The target is a putative dioxygenase from Gammaproteobacteria; the chain shown may be only one domain of it. The binder is a 76-residue minibinder.

Target sequence: MDYSSYLKLNELLSLQQPRSPSSEHRNECLFIIVHQVHELWFKQLINEIHYAIELVGKGAVSDAISVMARINTITQTIVNQMPVINTLTAHEFHRFREYLGSASGFQSYQFDGIEALLGKANSKKQKAATLSIR

Starting binder, the first template: MRTFSLDRMYELWSLLREKVKKAGSPELERQLNQFAENLGQWFPLRFRARRDDDDDEEEEEELREFLRVFEEFREE

Predicted complex (target, then binder):
């Protein structure tokens, strides 16, 4: 087993499938990749938090400290990646937004995110969905 | 089921915080506070300023509000 087959790189690098016209693919692919990377880190973060909860619960404090340090490093990495999505302007986003659809898991992720974003300031926006990627 | 949700993150945070408080380890509490600070940087809330005593209801309200703006990075 080599590096490529171990990581399933052929599958992984084929998952970015833009829905917009080709003129918008470069920006849509940035959107897709940032969200896919976010989901991968989130998967690992959830696993580490569960493990930390287990370790603390059984008194394994020294091991729990090490896991919490990893949790913090992962979370800071997510924070440091957020400026990448901010290079996508609202104008650029709106040019491909309509192609992301409304009936699939894209809305599920984006709805959760927009509800989080808008919950403090905007009960009046009726939680109008922006799109998420799954 | 792999969909991120605010309710899921809040549940994990609450359980972790409960366990860490019961453990009584200053270093675990320091790591938990760092996690709260990182979550505040992830979402622009002053999440960290509310962790200095056992006023748990205020901390829970701050965390819920923080998680409600989880995806704000797209609108900066």

The site is a helical surface on the target. Much of it is oily, with Phe42, Leu45, Ile46, Ile49, Ile53, Val56, Ile65, Met68, Ile78 and Val79 among its residues. Asn72, Thr75 and Gln76 add a more polar strip. In the starting model, the binder covers this surface mostly with helices 1 and 2.

The structures and binding outcomes here are all computed; they are plausible, but nothing has been measured. Each mutant is compared with the template, meaning the best design so far.

## Trial 1: Glu27 to Ala, Leu28 to Pro

The double replacement Glu27 to Ala and Leu28 to Pro, compared with the template, is predicted to reduce affinity for the target by a wide margin. Both residues sit on binder helix 2. In the template, Glu27 lies against the target's Ile65, and Leu28 fills in against Val56, Val61, Ala64 and Ile65. The mutant has no reliable modelled placement, so its new contacts can't be read. Proline tends to disrupt helices, which may contribute, but the two replacements aren't separated. The template stays.

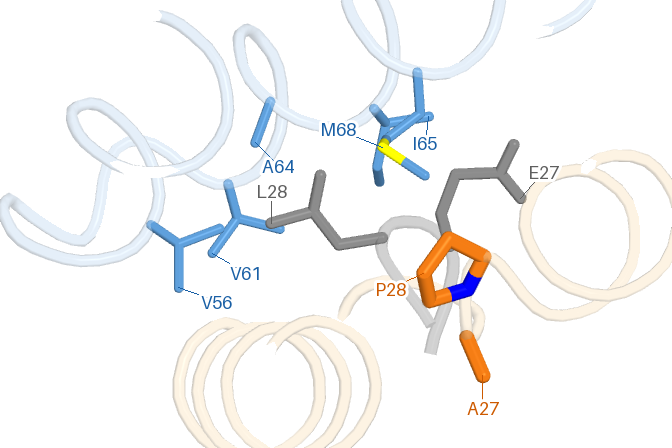
Glu27 to Ala and Leu28 to Pro, near the target's Val56, Val61, Ala64, Ile65 and Met68; old side chains are gray, new ones orange and target residues blue. Here and below, any dashes link polar atoms that lie close in one sampled model; the description keeps to bonds found in a majority of the models.

## Trial 2: Asn38 to Leu

If the binder undergoes Asn38 to Leu, its complex with the target is expected to form more readily, a plain gain. Asn38, on helix 2, hydrogen-bonds to the target's Asn72 and touches Thr75. Leu38 gives up those hydrogen bonds and rests on Asn72, Thr75 and Gln76. Nearby, the Gln31 side chain now bonds to the backbone of the target's Ile65 rather than to Asn72, while Gln34 gains a hydrogen bond to Asn72. A likely reason is that leucine, being oily, loses less than asparagine when shielded from water. Leu38 joins the template.

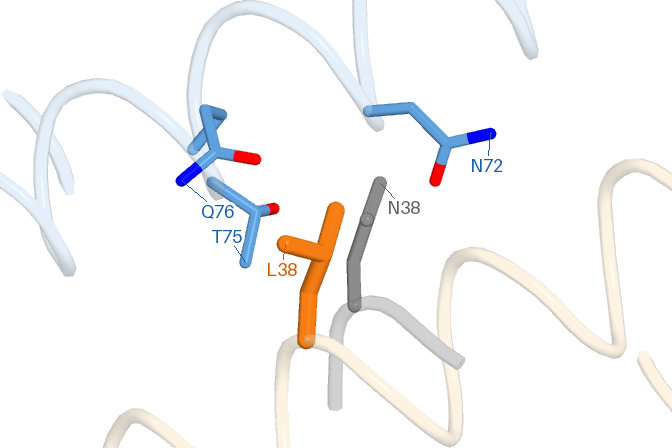
Asn38 to Leu, beside the target's Asn72, Thr75 and Gln76.

## Trial 3: Leu45 to Gln

Leu45 to Gln vs. the template (predicted binding): a tie. Leu45 is in a binder loop, where it only grazes the target's Val79 and Met82. Gln45 makes no lasting contact, and the binder shifts a little. With so little contact to lose, a neutral result is unsurprising. The template is unchanged.

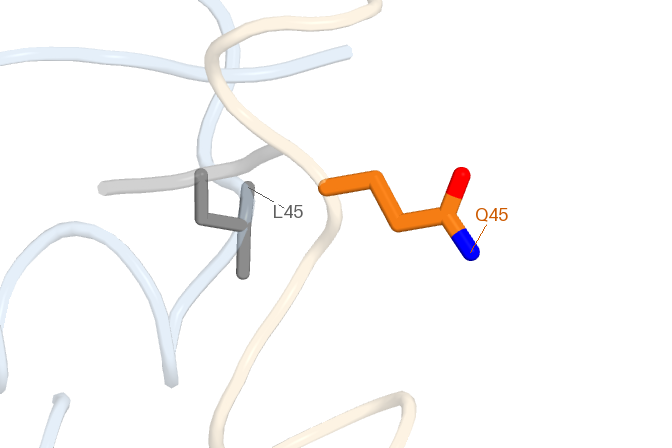
Leu45 to Gln, with the old binder laid onto the new pose; no target residue is close enough to be drawn.

## Trial 4: Gln31 to Met

Predicted binding by the Gln31 to Met mutant resembles that of the template. On helix 2, the Gln31 side chain hydrogen-bonds to the backbone of the target's Ile65 and lies against Ile65 and Met68. Met31 loses that bond but keeps both packing contacts and adds Ala69. The hydrogen bond from the binder's own backbone to Asn72 survives. The extra oily contact may offset the lost polar one. The template keeps Gln31.

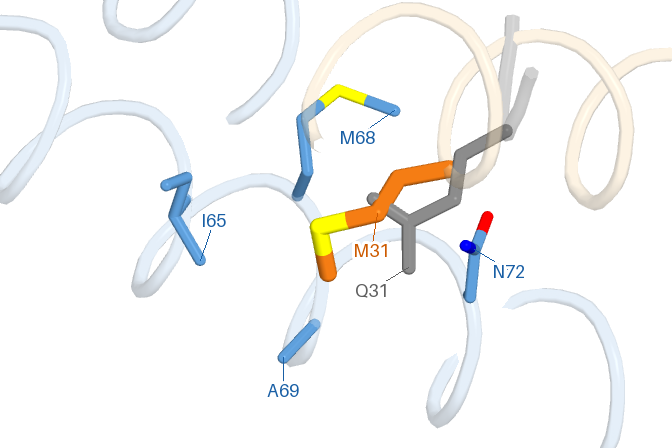
Gln31 to Met, with the old binder laid onto the new pose, near the target's Ile65, Met68, Ala69 and Asn72.

## Trial 5: Gln34 to Leu, Trp42 to Ser

Here's what Gln34 to Leu with Trp42 to Ser does to this binder: it lowers predicted affinity, plainly. Both positions are on helix 2. Leu34 still touches the target's Asn72 but can't keep the side-chain hydrogen bond. Trp42 covers Phe42, Leu45 and Ile78; Ser42 makes only glancing contact with Thr75, Ile78, Val79 and Met82. The whole binder also settles differently. Serine is probably too small to replace tryptophan's cover, though the pair leaves each share unknown. The template stays.

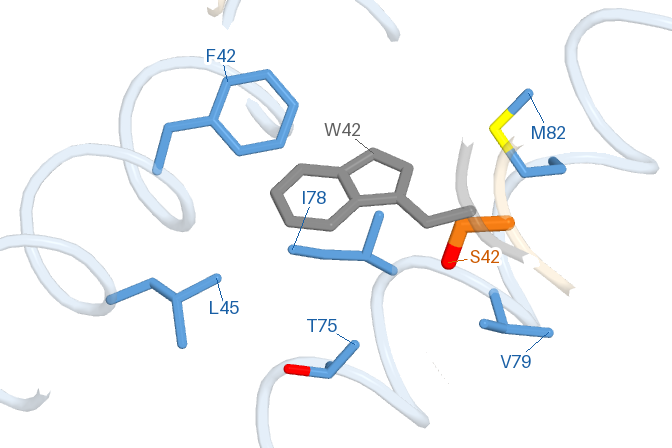
Trp42 to Ser, facing the target's Phe42, Leu45, Thr75, Ile78, Val79 and Met82.

## Trial 6: Arg46 to Gln, Glu62 to Val

Record for Arg46 to Gln with Glu62 to Val. Predicted outcome: no change in affinity. Arg46, in a loop, has slight contact with the target's Met82 and Gln110; Gln46 settles more firmly on Met82. Glu62, on helix 4, brushes Leu118, and Val62 loses even that. Both residues appear to sit at the edge of the interface, where small changes in contact may matter little. Neither replacement is kept.

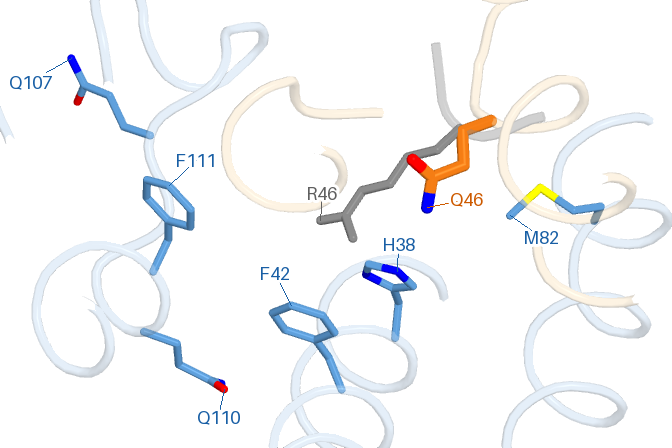
Arg46 to Gln, around the target's His38, Phe42, Met82, Gln107, Gln110 and Phe111.

## Trial 7: Phe4 to Lys, Leu28 to Asn

The pair Phe4 to Lys and Leu28 to Asn, compared with the template, is predicted to reduce affinity for the target, and the drop is large. Phe4, in the loop before helix 1, lies on the target's Phe42 and Ile46. Leu28, on helix 2, covers Val56, Val61, Ala64 and Ile65. The model gives no trustworthy position for the mutant. A charged and a polar side chain replace two oily ones on oily ground, a probable mismatch, but the model can't apportion the loss. The template stays.

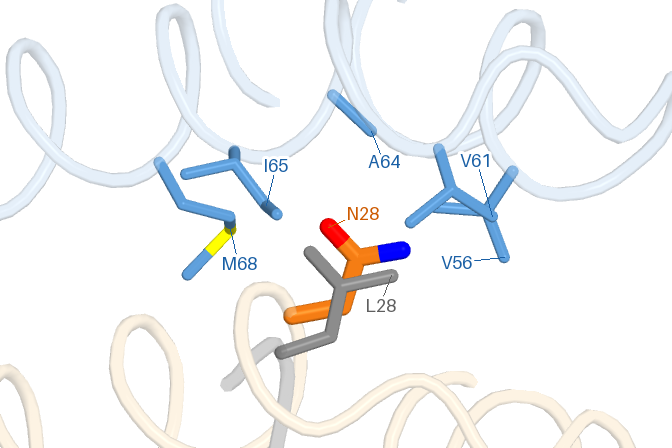
Leu28 to Asn, with the mutant laid onto the earlier design's pose, near the target's Val56, Val61, Ala64, Ile65 and Met68.

## Trial 8: Gln31 to Ser, Trp42 to His

If the binder undergoes Gln31 to Ser and Trp42 to His, its complex with the target is expected to form far less readily. Ser31 keeps Met68 and the backbone hydrogen bond to Asn72, but loses the packing on Ile65 and the side-chain bond to that residue's backbone. His42 touches the target's His38, Ile78 and Met82, leaving Phe42 and Leu45 uncovered. Both new side chains are smaller, which may explain the thinner cover. The two effects remain entangled, and the template stays.

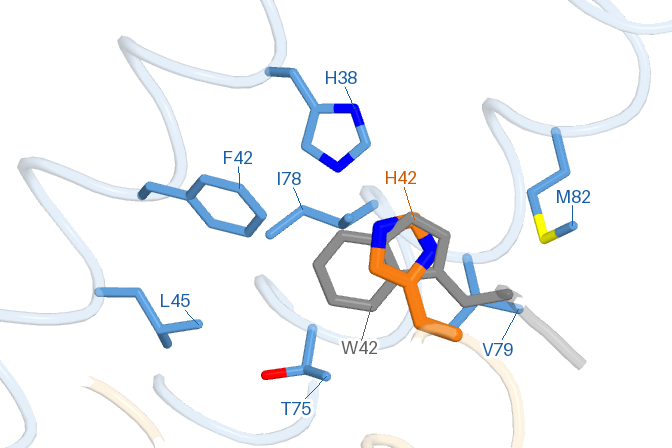
Trp42 to His, near the target's His38, Phe42, Leu45, Thr75, Ile78, Val79 and Met82.

## Trial 9: Leu38 to Val, Phe47 to Met

Leu38 to Val with Phe47 to Met vs. the template (predicted binding): a large advantage to the template. Val38, on helix 2, still meets the target's Thr75 and Gln76 but no longer Asn72. Phe47, on helix 3, lies on Ile114, whereas Met47 finds no lasting contact. Elsewhere Trp42 gains Val79, while Gln41 loses it and Gln34 loses its hydrogen bond to Asn72. Valine's shorter side chain may reach less of the target, but the blame can't be divided. Leu38 and Phe47 remain.

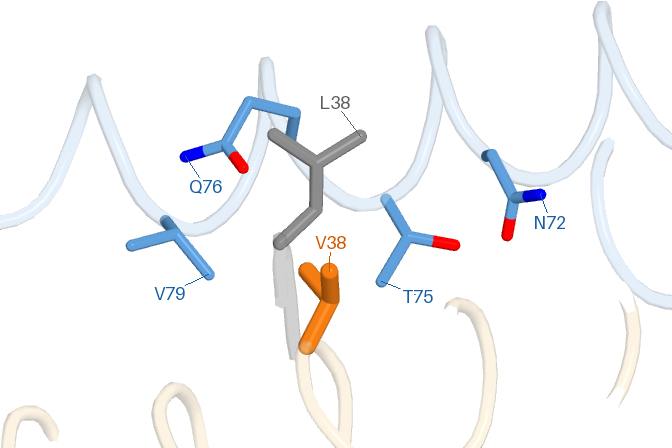
Leu38 to Val, beside the target's Asn72, Thr75, Gln76 and Val79.

## Trial 10: Glu27 to Arg, Asp54 to Pro

Predicted binding by the Glu27 to Arg, Asp54 to Pro mutant plainly surpasses that of the template. Arg27, on helix 2, rests on the target's Ile65 just as Glu27 does. Position 54 is in a loop and has no lasting target contact before or after. The binder shifts, and Val20 on helix 1 gains contact with Val56. These contacts don't clearly explain the gain, nor show which replacement provides it. Both join the template.

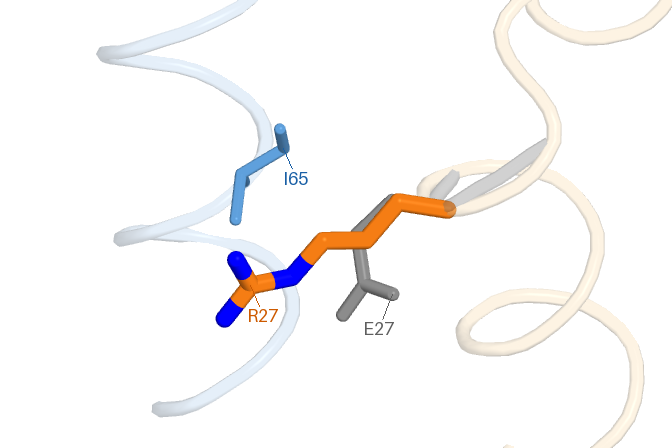
Glu27 to Arg, beside the target's Ile65.

## Trial 11: Trp42 to His, Leu45 to Gln

Here's what Trp42 to His with Leu45 to Gln does to this binder: it lowers predicted affinity sharply. In the current template, Trp42 covers the target's Phe42, Leu45, Ile78 and Met82; His42 keeps only Met82. Position 45 has no lasting contact with either side chain. Lost cover at position 42 is the likelier cause, since histidine is smaller and more polar, but this pair alone doesn't prove it. The template stays.

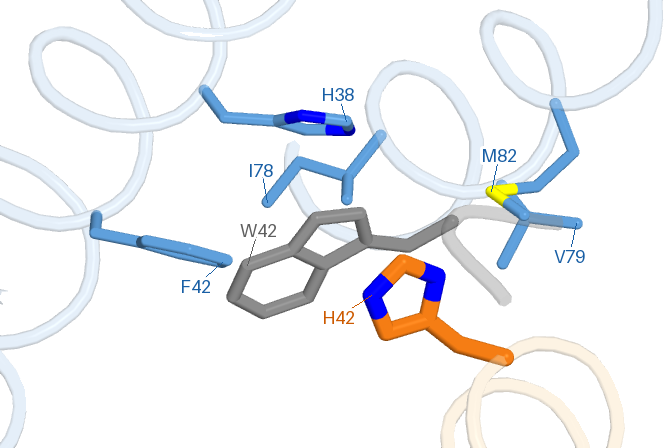
Trp42 to His, with the old binder laid onto the new pose, near the target's His38, Phe42, Ile78, Val79 and Met82.

## Trial 12: Trp42 to His

Record for Trp42 to His. Predicted outcome: plain loss of affinity. With no other replacement present, the effect belongs to this position. His42 meets the target's His38 and Ile78 but gives up Phe42, Leu45 and Met82. Tryptophan's broad aromatic surface probably suits this oily patch better than histidine's smaller, more polar ring. Trp42 remains in the template.

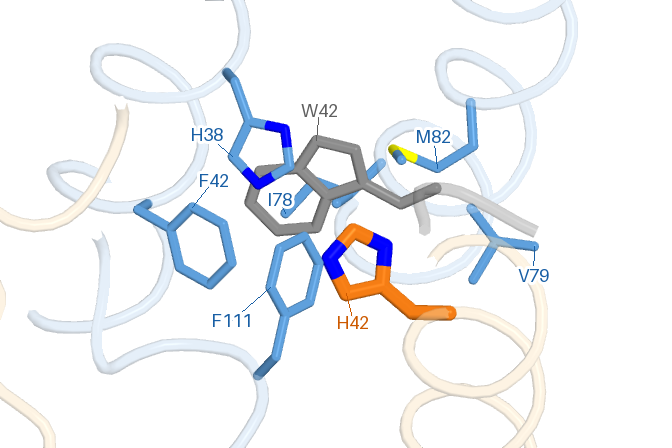
Trp42 to His, with the old binder laid onto the new pose, near the target's His38, Phe42, Ile78, Val79, Met82 and Phe111.

## Trial 13: Met9 to Ile, Asp53 to Ser

Met9 to Ile with Asp53 to Ser, compared with the template, is predicted to reduce affinity for the target, a plain loss. Met9, on helix 1, lies on the target's Leu45 and Ile49; Ile9 turns up on Phe42 instead. Position 53, in a loop, has no lasting contact either way. Arg8 gains Ile46 and Leu12 gains Ile53, so the contacts don't fully account for the loss. Isoleucine is as oily as the site but differs in shape, which may matter. Neither replacement is kept.

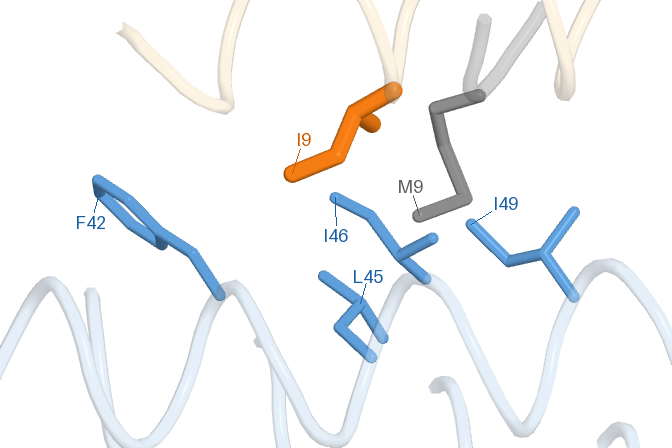
Met9 to Ile, near the target's Phe42, Leu45, Ile46 and Ile49.

## Trial 14: Ser5 to Arg, Gln31 to Met

If the binder undergoes Ser5 to Arg and Gln31 to Met, its complex with the target is expected to form less readily, again a plain loss. Arg5, in the loop before helix 1, merely skims the target's Ile46. Met31 repeats its earlier exchange, gaining Ala69 and losing the side-chain hydrogen bond to Ile65's backbone. Phe35 also loses its backbone hydrogen bond to Asn72, while Leu12 gains Ile53. Met31 alone is neutral in an earlier template, so Arg5 or the changed background could be responsible. The template stays.

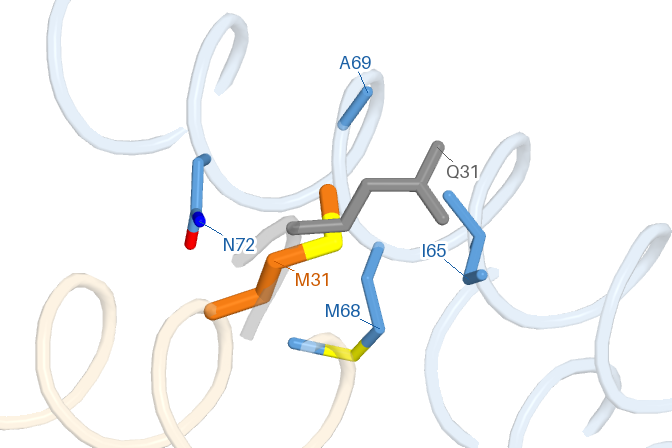
Gln31 to Met, near the target's Ile65, Met68, Ala69 and Asn72.

## Trial 15: Met9 to Ile, Trp42 to His

Met9 to Ile with Trp42 to His vs. the template (predicted binding): a large advantage to the template. Ile9 touches the target's Phe42, Leu45 and Ile46 but not Ile49. His42 holds only Met82. Arg8 gains Ile46, and Phe4 drops its contact with Phe42. His42 is costly by itself, probably through lost aromatic cover; whether Ile9 adds to the cost is unclear. Met9 and Trp42 stay.

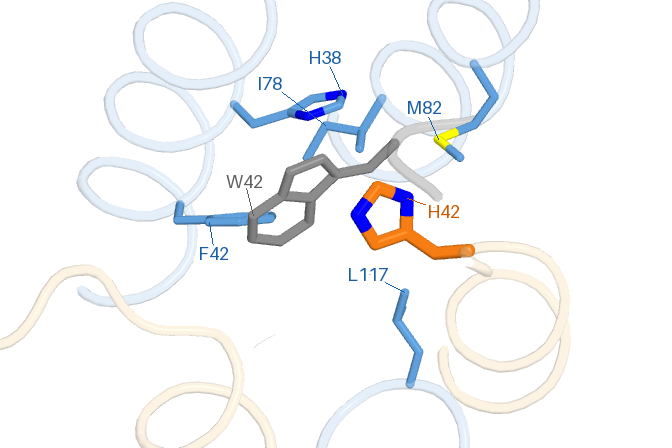
Trp42 to His, with the old binder laid onto the new pose, near the target's His38, Phe42, Ile78, Met82 and Leu117.

## Trial 16: Leu12 to Ala

Predicted binding by the Leu12 to Ala mutant trails that of the template by a wide margin. Leu12, on helix 1, covers the target's Ile46 and Ile49; Ala12 reaches only Ile49. Neighbors suffer too: Arg8 loses its hydrogen bond to His50, Met9 loses Ile49 and Leu16 loses Met68. Alanine is probably too small to fill the space leucine occupies. Leu12 stays.

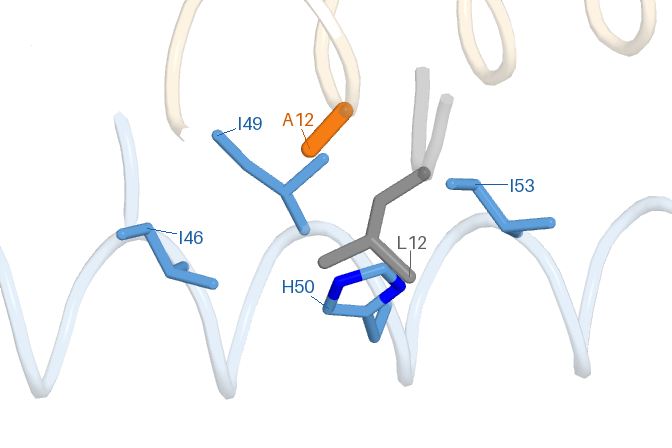
Leu12 to Ala, near the target's Ile46, Ile49, His50 and Ile53.

## Trial 17: Leu16 to Lys

Here's what Leu16 to Lys does to this binder: it lowers predicted affinity by a large margin. Leu16, on helix 1, lies against the target's Ala52, Ile53 and Met68. Lys16 loses all three and just touches Ile133, with the binder in a different arrangement. A positive charge is likely a poor fit for such an oily pocket. Leu16 stays.

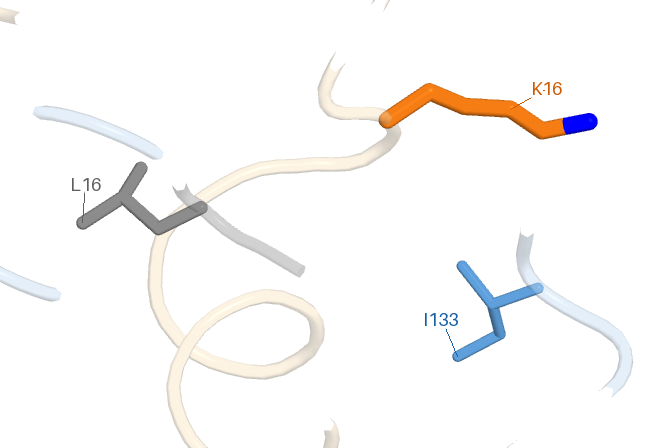
Leu16 to Lys, with the old binder laid onto the new pose, beside the target's Ile133.

## The best design

The best design is the template from trial 10. It carries Asn38 to Leu, Glu27 to Arg and Asp54 to Pro, and is predicted to bind better than the starting design.

Best design: MRTFSLDRMYELWSLLREKVKKAGSPRLERQLNQFAELLGQWFPLRFRARRDDPDDEEEEEELREFLRVFEEFREE

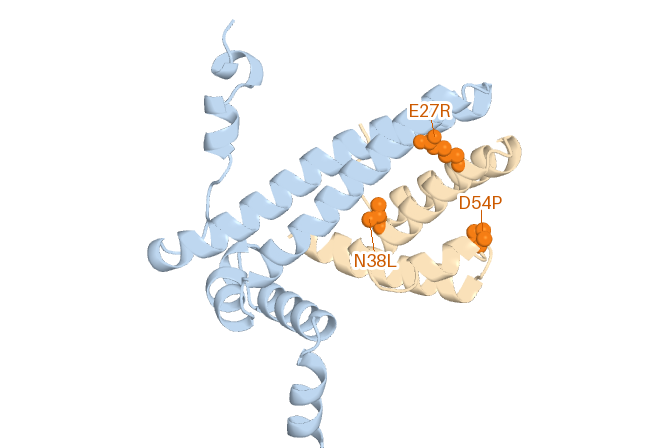
The whole complex, with the target in pale blue, the binder in pale orange and the side chains that differ from the start as orange spheres.

## What this target wants from a binder

The predictions favor a continuous oily face on helices 1 and 2. Leu12 and Leu16 have the clearest support on helix 1: shortening the first or charging the second is costly even alone. Met9 also belongs to this face, but isoleucine there is tried only alongside other replacements, so its cost is uncertain.

On helix 2, position 42 wants a large aromatic side chain. Histidine alone weakens predicted binding, and every pair that removes Trp42 does too. Position 38 favors leucine over asparagine; valine looks doubtful, though it is tested only with a change at Phe47. Leu28 and Phe4 are best kept oily, a cautious reading because their replacements always come in pairs.

Polar contacts still have a place around the target's Asn72, where Gln34 and the backbone of helix 2 form hydrogen bonds. Gln31 can become methionine at no predicted cost in one background, but not when joined by Arg5 in another. Arg27 is worth keeping together with Pro54, since their benefit isn't separated.

The loop at positions 45 and 46 seems more tolerant. The changes to avoid are small, polar or charged side chains where the binder meets the target's oily core.